User: Rubredoxin holds its metal in cysteine-rich loops, so a binder here has to fit a surface of sulfur, exposed backbone and small nonpolar side chains, with acidic residues nearby.

The bacterial rubredoxin target is: MASPEEMYQCQTVNCGYSYDPDRGDRKGKIKKGVKFKDLPEDWRCPVCGATVKSFRPLAGPGSVHAENTATSSSAKTETKGTENGMKKYICDICGYVYDPEVGDDAAGIAAGTSFDDLPEDWECPVCGAGKDDFSEV

The starting design, a 66-residue helical minibinder, is: SPRRREYRRLVRRYNFLLELYRYYRRQLEYNYYYMSPEEREQYRKRLYKARKLLEKLYRKIRALAQ

Predicted structure:
């Protein structure tokens, strides 16, 4: 994997795709060795279709851990305590967000199912983490 | 076959988590001094949890390969 300053992560909610120059993007016809800054302007995230403007570097100025992005300022628009009281939960390992309004169709979990009502053997559909590895958003 | 599909599914998940594990380790190496104490602890917890899950997946993959 390339260094974190050369890797970029899509900031679209529930995407989390990371562009790695050492791997390129086969779907988008990007060869290995192409740096993020050198991507065509019309390149789109292979997962969600967002433009390059939705990406931030994994390290360095403007990174996903800079104070002006994920950790301090955006938390105040949280959906905790929504009108129906169902809370979103995020996987501590991979960042998948369980949204009760959506459920988890692949696991047979209908929309409208609270996180607490998920079976104890339910697993994160992305990485396989158990419920104990999720945190309230 | 269903067994072969499950094997490939587990291998893809394992490789994805290995990439995440290496990413989190690099964050602690490269960005330690720019992180809050809470962020440092978050990455440490992610590394521990990812390692445990990788070990579990490895055992499942080995079992299907036998």
């Amino acid at each position: 994997m390339a260094s974190p300053e050369e890797m970029y992560q899509c900031q679209t909610v529930n995407c989390g795709y990371s562009y790695d120059p050492d791997r390129g993007d086969r779907k988008g016809k990007i060869k290995k060795g192409v740096k993020f800054k050198d991507l065509p302007e019309d390149w789109r995230c292979p997962v969600c279709g967002a433009t390059v403007k939705s990406f931030r570097p994994l390290a360095g100025p403007g990174s996903v851990h800079a104070e002006n992005t994920a950790t301090s300022s955006s938390a105040k628009t949280e959906t905790k305590g929504t009108e129906n009281g169902m809370k979103k939960y995020i996987c501590d390992i991979c960042g998948y967000v369980y949204d009760p309004e959506v459920g988890d169709d692949a696991a047979g979990i209908a929309a409208g199912t609270s996180f607490d009502d998920l079976p104890e053997d339910w697993e994160c559909p992305v990485c396989g983490a158990g419920k104990d590895d999720f945190s309230e958003v | 076959s269903p067994r072969r599909r499950e094997y490939r599914r587990l291998v893809r998940r394992y490789n994805f988590l290995l990439e995440l594990y290496r990413y989190y380790r690099r964050q602690l190496e490269y960005n330690y001094y720019y992180m809050s104490p809470e962020e440092r602890e978050q990455y440490r917890k992610r590394l521990y949890k990812a390692r445990k899950l990788l070990e579990k997946l490895y055992r499942k993959i080995r079992a299907l390969a036998q």

How is each mutation judged?

Advisor: Each step is compared with the template, the best design so far. Every structure and binding outcome here is a prediction, and none is a measurement.

User: Binder R46, on the second helix, only grazes target D92. Would R to D at position 46 compromise the binder's hold?

Advisor: Yes, the predicted hold weakens, so R46 stays. The variant has no reliable placement. Repulsion between the new carboxylate and target D92 is a plausible cause.

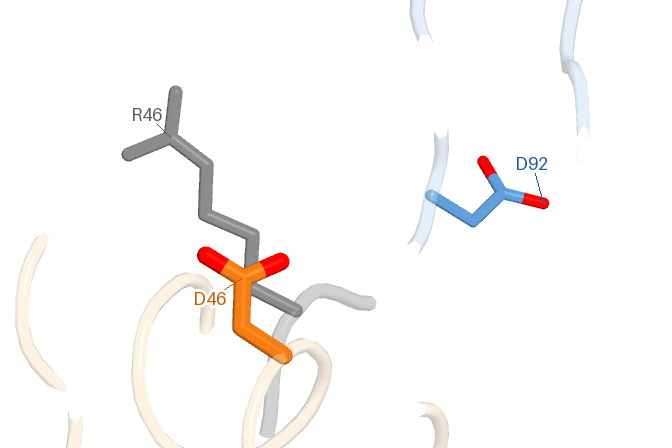
R to D at position 46 near target D92, with the old side chain gray, the new one orange and the target's residues blue. Dashes in these pictures mark polar contacts in a single prediction; the description keeps to bonds found in a majority of the models.

User: On the first helix, L17 rests on target C127, while Y24 lies against target I93 and hydrogen-bonds to its backbone. Do L to D at position 17 and Y to V at position 24 make a better or a worse binder?

Advisor: A better one, as modelled, and it becomes the template. D17 still meets target C127, V24 has no lasting contact, and binder L20 and R46 now reach target I93, with R46 bonding to its backbone. These new contacts may explain the gain, but neither mutation can be credited alone.

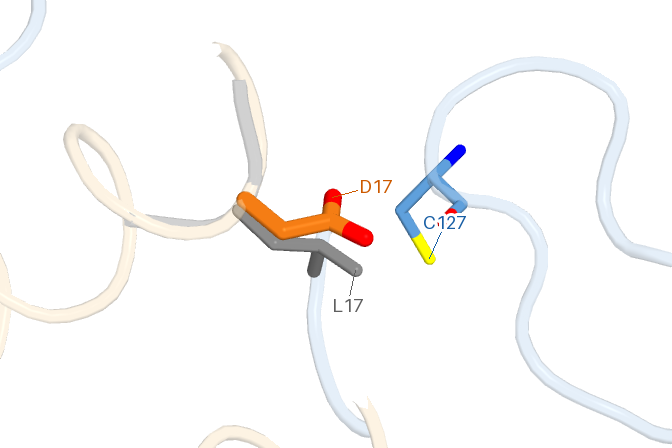
L to D at position 17 beside target C127, with the old binder laid onto the new pose.

User: Binder Y23 touches target N14 and G16, while R22 and Q42 lack steady partners. What would you expect from R to Y at position 22, Y to M at position 23 and Q to K at position 42?

Advisor: Expect roughly unchanged binding, so the template stands. M23 keeps only target N14, and Y22 and K42 remain unengaged. New hydrogen bonds from binder R26 and Q27 to the backbone of target V47 and N14 may offset the lost ring contact.

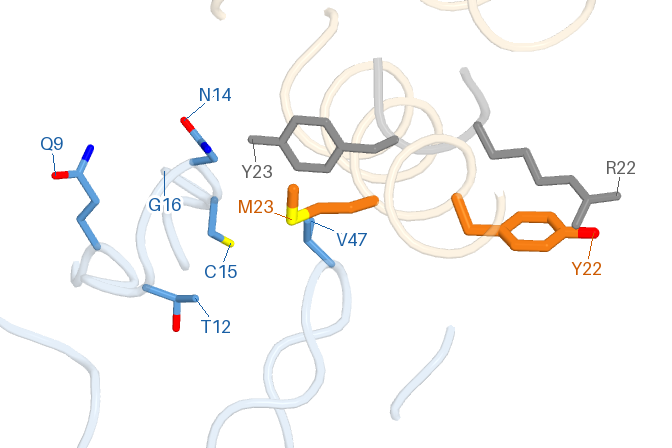
Y to M at position 23 and R to Y at position 22, with target N14, G16 and V47.

User: Binder F16 sits against target V126 and C127. Is F to I at position 16 likely to loosen the hold?

Advisor: Yes, the predicted loss is large, and F16 is kept. No dependable pose emerges. The shorter, branched isoleucine probably cannot cover this loop as the flat ring does.

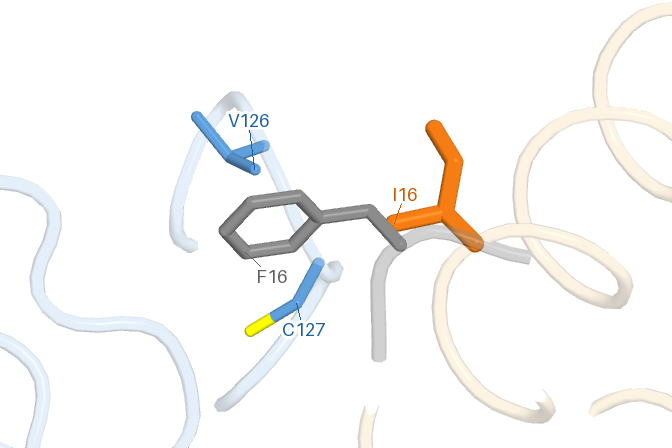
F to I at position 16, with target V126 and C127.

User: Binder R13 forms a salt bridge with target E123, bonds to the backbone of P125 and touches C127 and G128. Is the binder better or worse with R to F at position 13?

Advisor: Better in the prediction, and this is the new template. F13 spreads over target P125, V126, C127 and G128. Binder F16 also gains target C94, and R26 settles against target N14 and C15. Covering this largely nonpolar loop seems worth more than an exposed salt bridge.

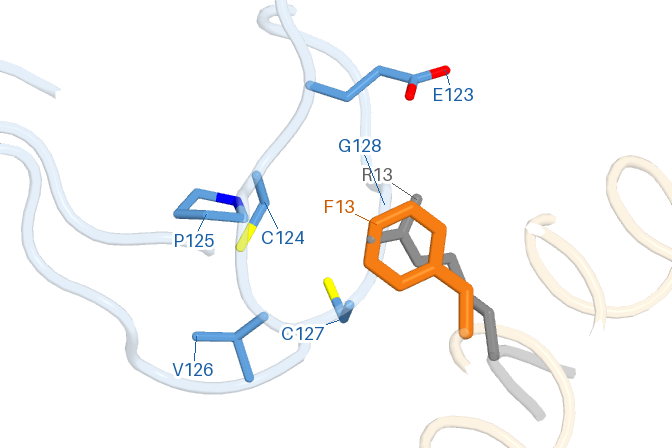
R to F at position 13, with the target loop from E123 to G128.

User: Binder F13 covers that loop, R9 pairs with target E123, and E39 hydrogen-bonds to target H65. What should follow from R to N at position 9, F to S at position 13 and E to Y at position 39?

Advisor: Expect much weaker binding, so none is kept. The binder cannot be placed with confidence. Losing both the ring and the charge pair could explain this, though the effects are not separated.

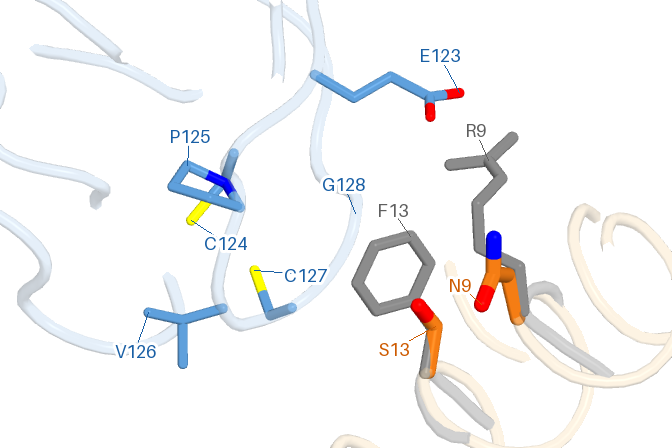
F to S at position 13 and R to N at position 9, laid onto the earlier pose beside target E123 to G128.

User: Binder V24 has no regular partner on the target. Would V to Y at position 24 compromise the hold?

Advisor: Unlikely; the predicted hold is about the same, and the template keeps V24. The tyrosine bonds to the backbone of target I93, but the pose shifts. Binder R26 trades target N14 for G16, Y34 gains target H65, and F16 leaves target C94. Gains and losses may cancel.

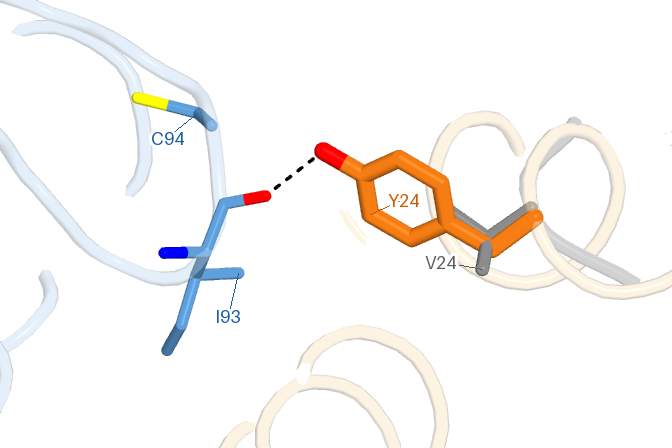
V to Y at position 24 near target I93 and C94, with the old binder laid onto the new pose.

User: Binder R46 leans on target I93 and bonds to its backbone, and K60 pairs with target E123. Do R to I at position 46 and K to G at position 60 improve or worsen the binder?

Advisor: It is predicted to be far worse, and both are dropped. No clear pose remains. Neither replacement can supply the old polar contact, and glycine may also destabilize the helix.

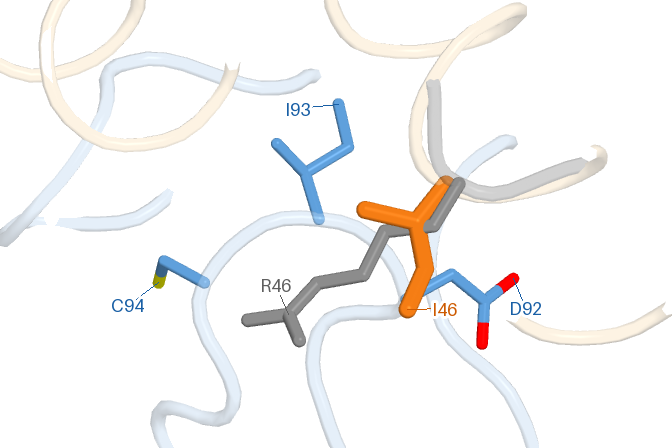
R to I at position 46, laid onto the earlier pose by target D92, I93 and C94.

User: Binder F13 spans target P125 to G128, and D17 meets target C127. What would you expect from F to K at position 13 with D to L at position 17?

Advisor: Expect far weaker binding, leaving the template as it is. The pose moves, K13 only skims the loop, and L17 just brushes target I93 and C127. Binder R9 loses target E123, and R26 its packing on target N14 and C15. Lysine probably suits the nonpolar patch poorly, but L17 may share the blame.

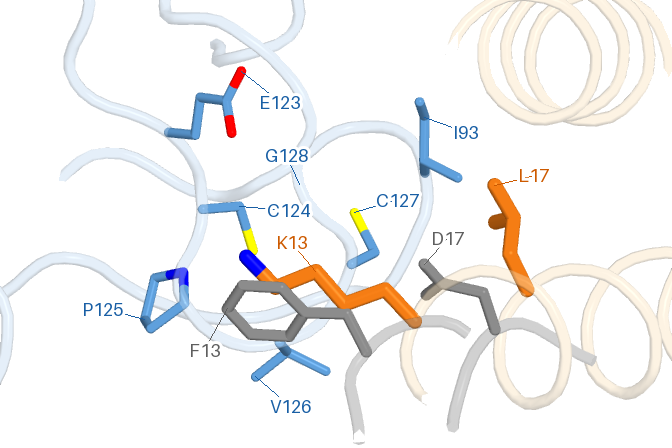
F to K at position 13 and D to L at position 17, with target I93 and E123 to G128.

User: Would R to G at position 46, removing the side chain that holds target I93 and its backbone, weaken the grip?

Advisor: Yes, severely in the prediction, so R46 stays. The variant finds no convincing pose. This single mutation shows that the position matters, perhaps for both its contact and its support of the helix.

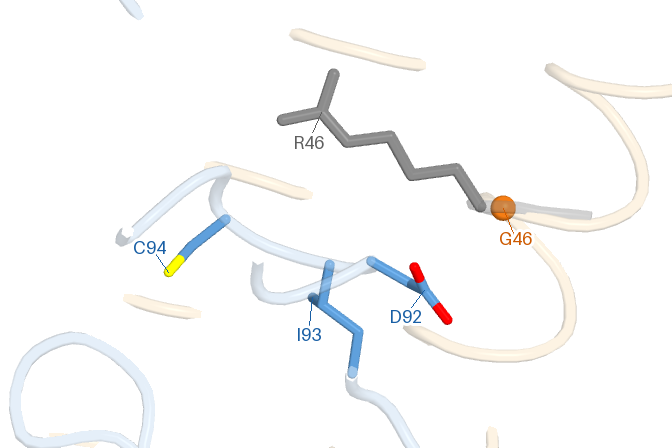
R to G at position 46, laid onto the earlier pose by target D92, I93 and C94.

User: Binder L53 nestles among target I93, C127, G128 and A129. Does L to S at position 53 give a better or a worse binder?

Advisor: A far worse one, as computed, and L53 is retained. The binder's placement becomes uncertain. Leucine bridges two target loops, where a small polar serine would likely leave a gap.

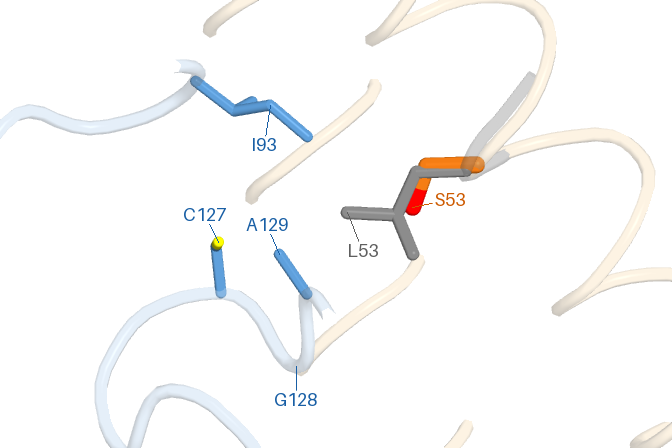
L to S at position 53, laid onto the earlier pose among target I93, C127, G128 and A129.

User: Binder F13 covers target P125 to G128, N31 bonds to target G16 and S18, and Y33 touches target M1. What do you expect from F to L at position 13, N to S at position 31 and Y to M at position 33?

Advisor: Expect similar binding, with no change of template. L13 touches only target C127, S31 scarcely reaches target S18, and M33 has no steady partner. Binder R26 and Q27 lose contacts too. Leucine may preserve enough nonpolar cover, but the contacts do not explain why these losses cost so little.

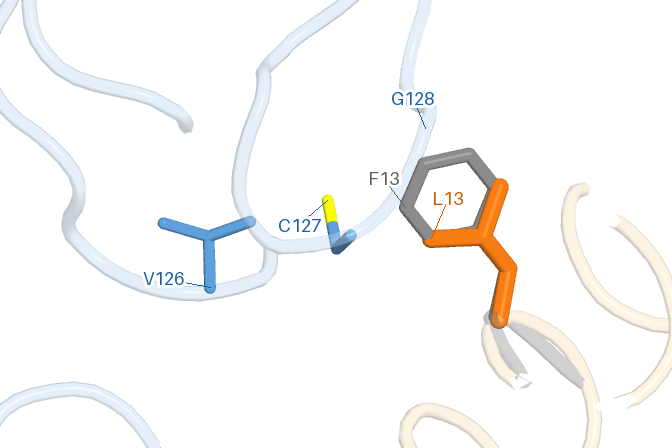
F to L at position 13 by target V126, C127 and G128, with the old binder laid onto the new pose.

User: Binder K49 lies along target D92 and I93 and forms salt bridges with D92 and D133. Would K to V at position 49 compromise the hold?

Advisor: Yes, the modelled hold is much weaker, so K49 remains. There is no trustworthy pose, probably because valine has neither the reach nor the charge to engage the two aspartates.

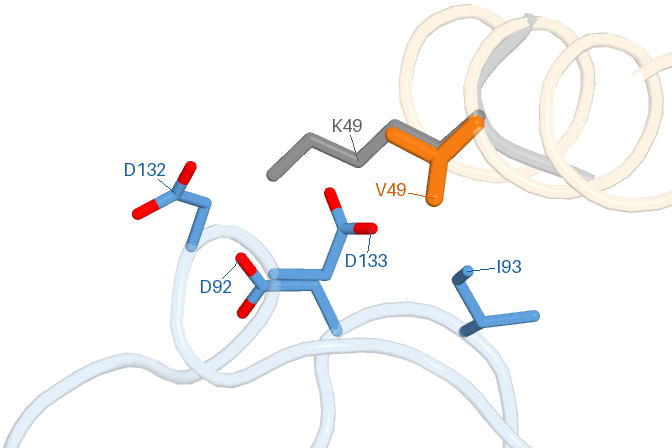
K to V at position 49, with target D92, I93, D132 and D133.

User: Binder Y23 touches target V13, N14 and G16; R26 holds target N14 and C15; and Q27 touches target G16. Y23 and Q27 also bond to target Q9. Is the binder better or worse with Y to M at position 23, R to K at position 26 and Q to M at position 27?

Advisor: Better, by prediction, and all three enter the template. M23 contacts target N14, V47 and C48; K26 meets target V47; and M27 lies across target C15, G16, Y17 and V47. Binder Y30 gains target P46 and R23, although Y34 loses its bond to the latter. Flexible methionines may fit these cysteine loops well, but M23 brought no gain with different partners earlier, so the credit belongs to the set.

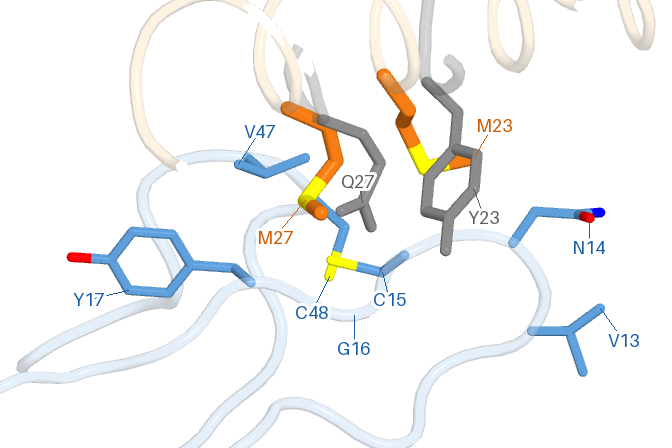
Y to M at position 23 and Q to M at position 27, with target V13 to Y17, V47 and C48.

User: Binder K26 now rests on target V47. What would you expect from K to R at position 26?

Advisor: Expect little change in binding, so K26 stays. Arginine keeps target V47 and adds a bond to its backbone, but comes close to target K27. Repulsion between like charges may cancel the benefit.

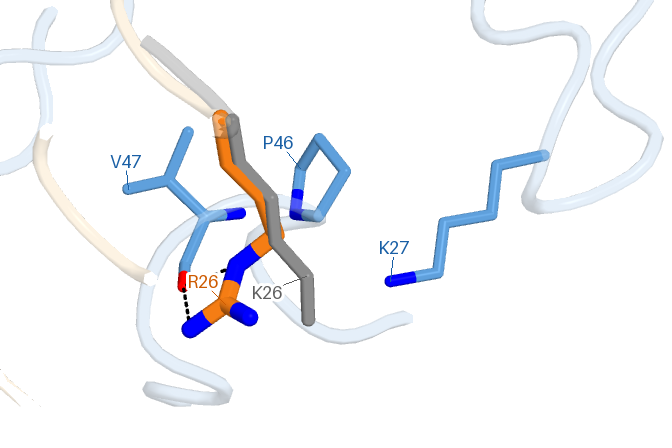
K to R at position 26, with target K27, P46 and V47.

User: Binder D17 sits against target C127. Would D to E at position 17 loosen the hold?

Advisor: Yes, the predicted loss is large, and D17 is kept. The variant lacks a reliable pose. Since the charge is unchanged, the extra length may put the carboxylate where it fits poorly.

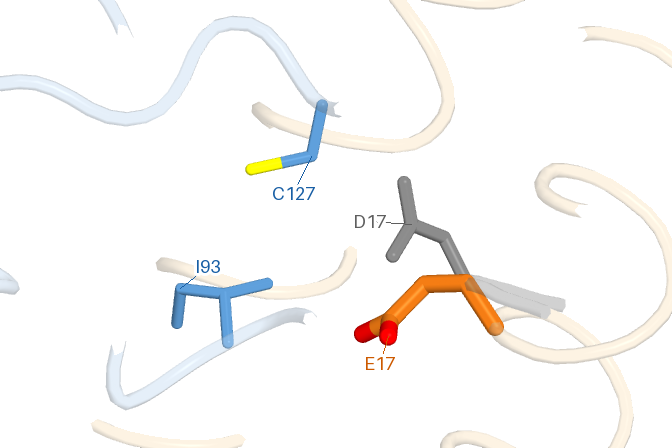
D to E at position 17, with target I93 and C127.

User: Binder V24 still has no steady contact. On the present template, does V to Y at position 24 make a better or a worse binder?

Advisor: A better one, as modelled, and it is carried forward. Y24 bonds to the backbone of target I93, while binder R46 loses its bonds to target I93 and N14, and F16 leaves target C94. The contacts alone do not explain the gain. The same mutation was neutral earlier, so its value may depend on the changes at positions 23, 26 and 27.

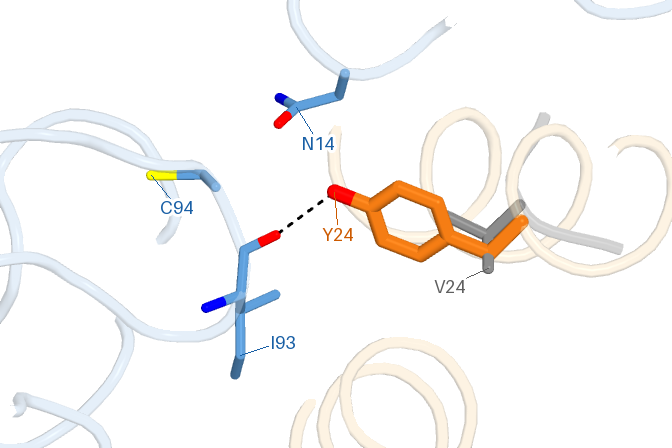
V to Y at position 24, with target N14, I93 and C94.

User: Which design is best overall?

Advisor: That last template, which has a confidently modelled interface and is predicted to be far better than the start. It carries the new residues F13, D17, M23, K26 and M27, with Y24 restored: SPRRREYRRLVRFYNFDLELYRMYRKMLEYNYYYMSPEEREQYRKRLYKARKLLEKLYRKIRALAQ

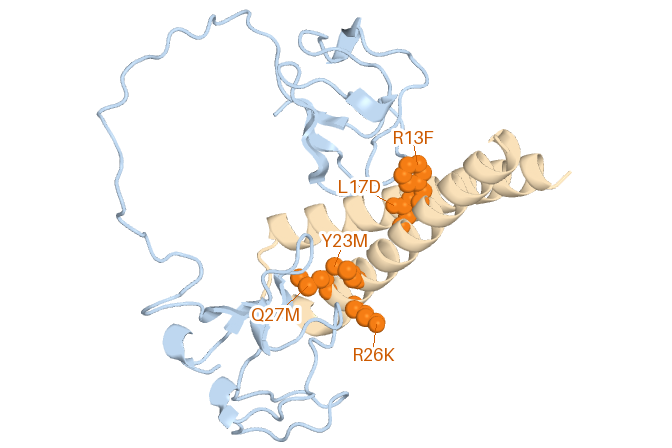
The whole final complex, with the target pale blue, the binder pale orange and side chains that differ from the start as orange spheres.

User: What does this target want from a binder?

Advisor: The predictions favor nonpolar cover over the cysteine loops. Binder F13, F16, L20 and L53 cover target I93, C94 and P125 to A129, while M23 and M27 cover the patch around target C15 and V47, extended by binder Y30 and Y34. Binder Y24, N31 and Y43 supply hydrogen bonds to exposed backbone.

At the acidic rim they favor long, positive side chains: K49 for target D92 and D133, and R9 and K60 for target E123. They also favor keeping arginine at binder position 46 and the short aspartate at 17, whereas 26 accepts lysine or arginine.

They disfavor isoleucine at 16, glutamate at 17, aspartate or glycine at 46, valine at 49 and serine at 53. Serine and lysine at 13 also look best avoided, though each appears only alongside other mutations.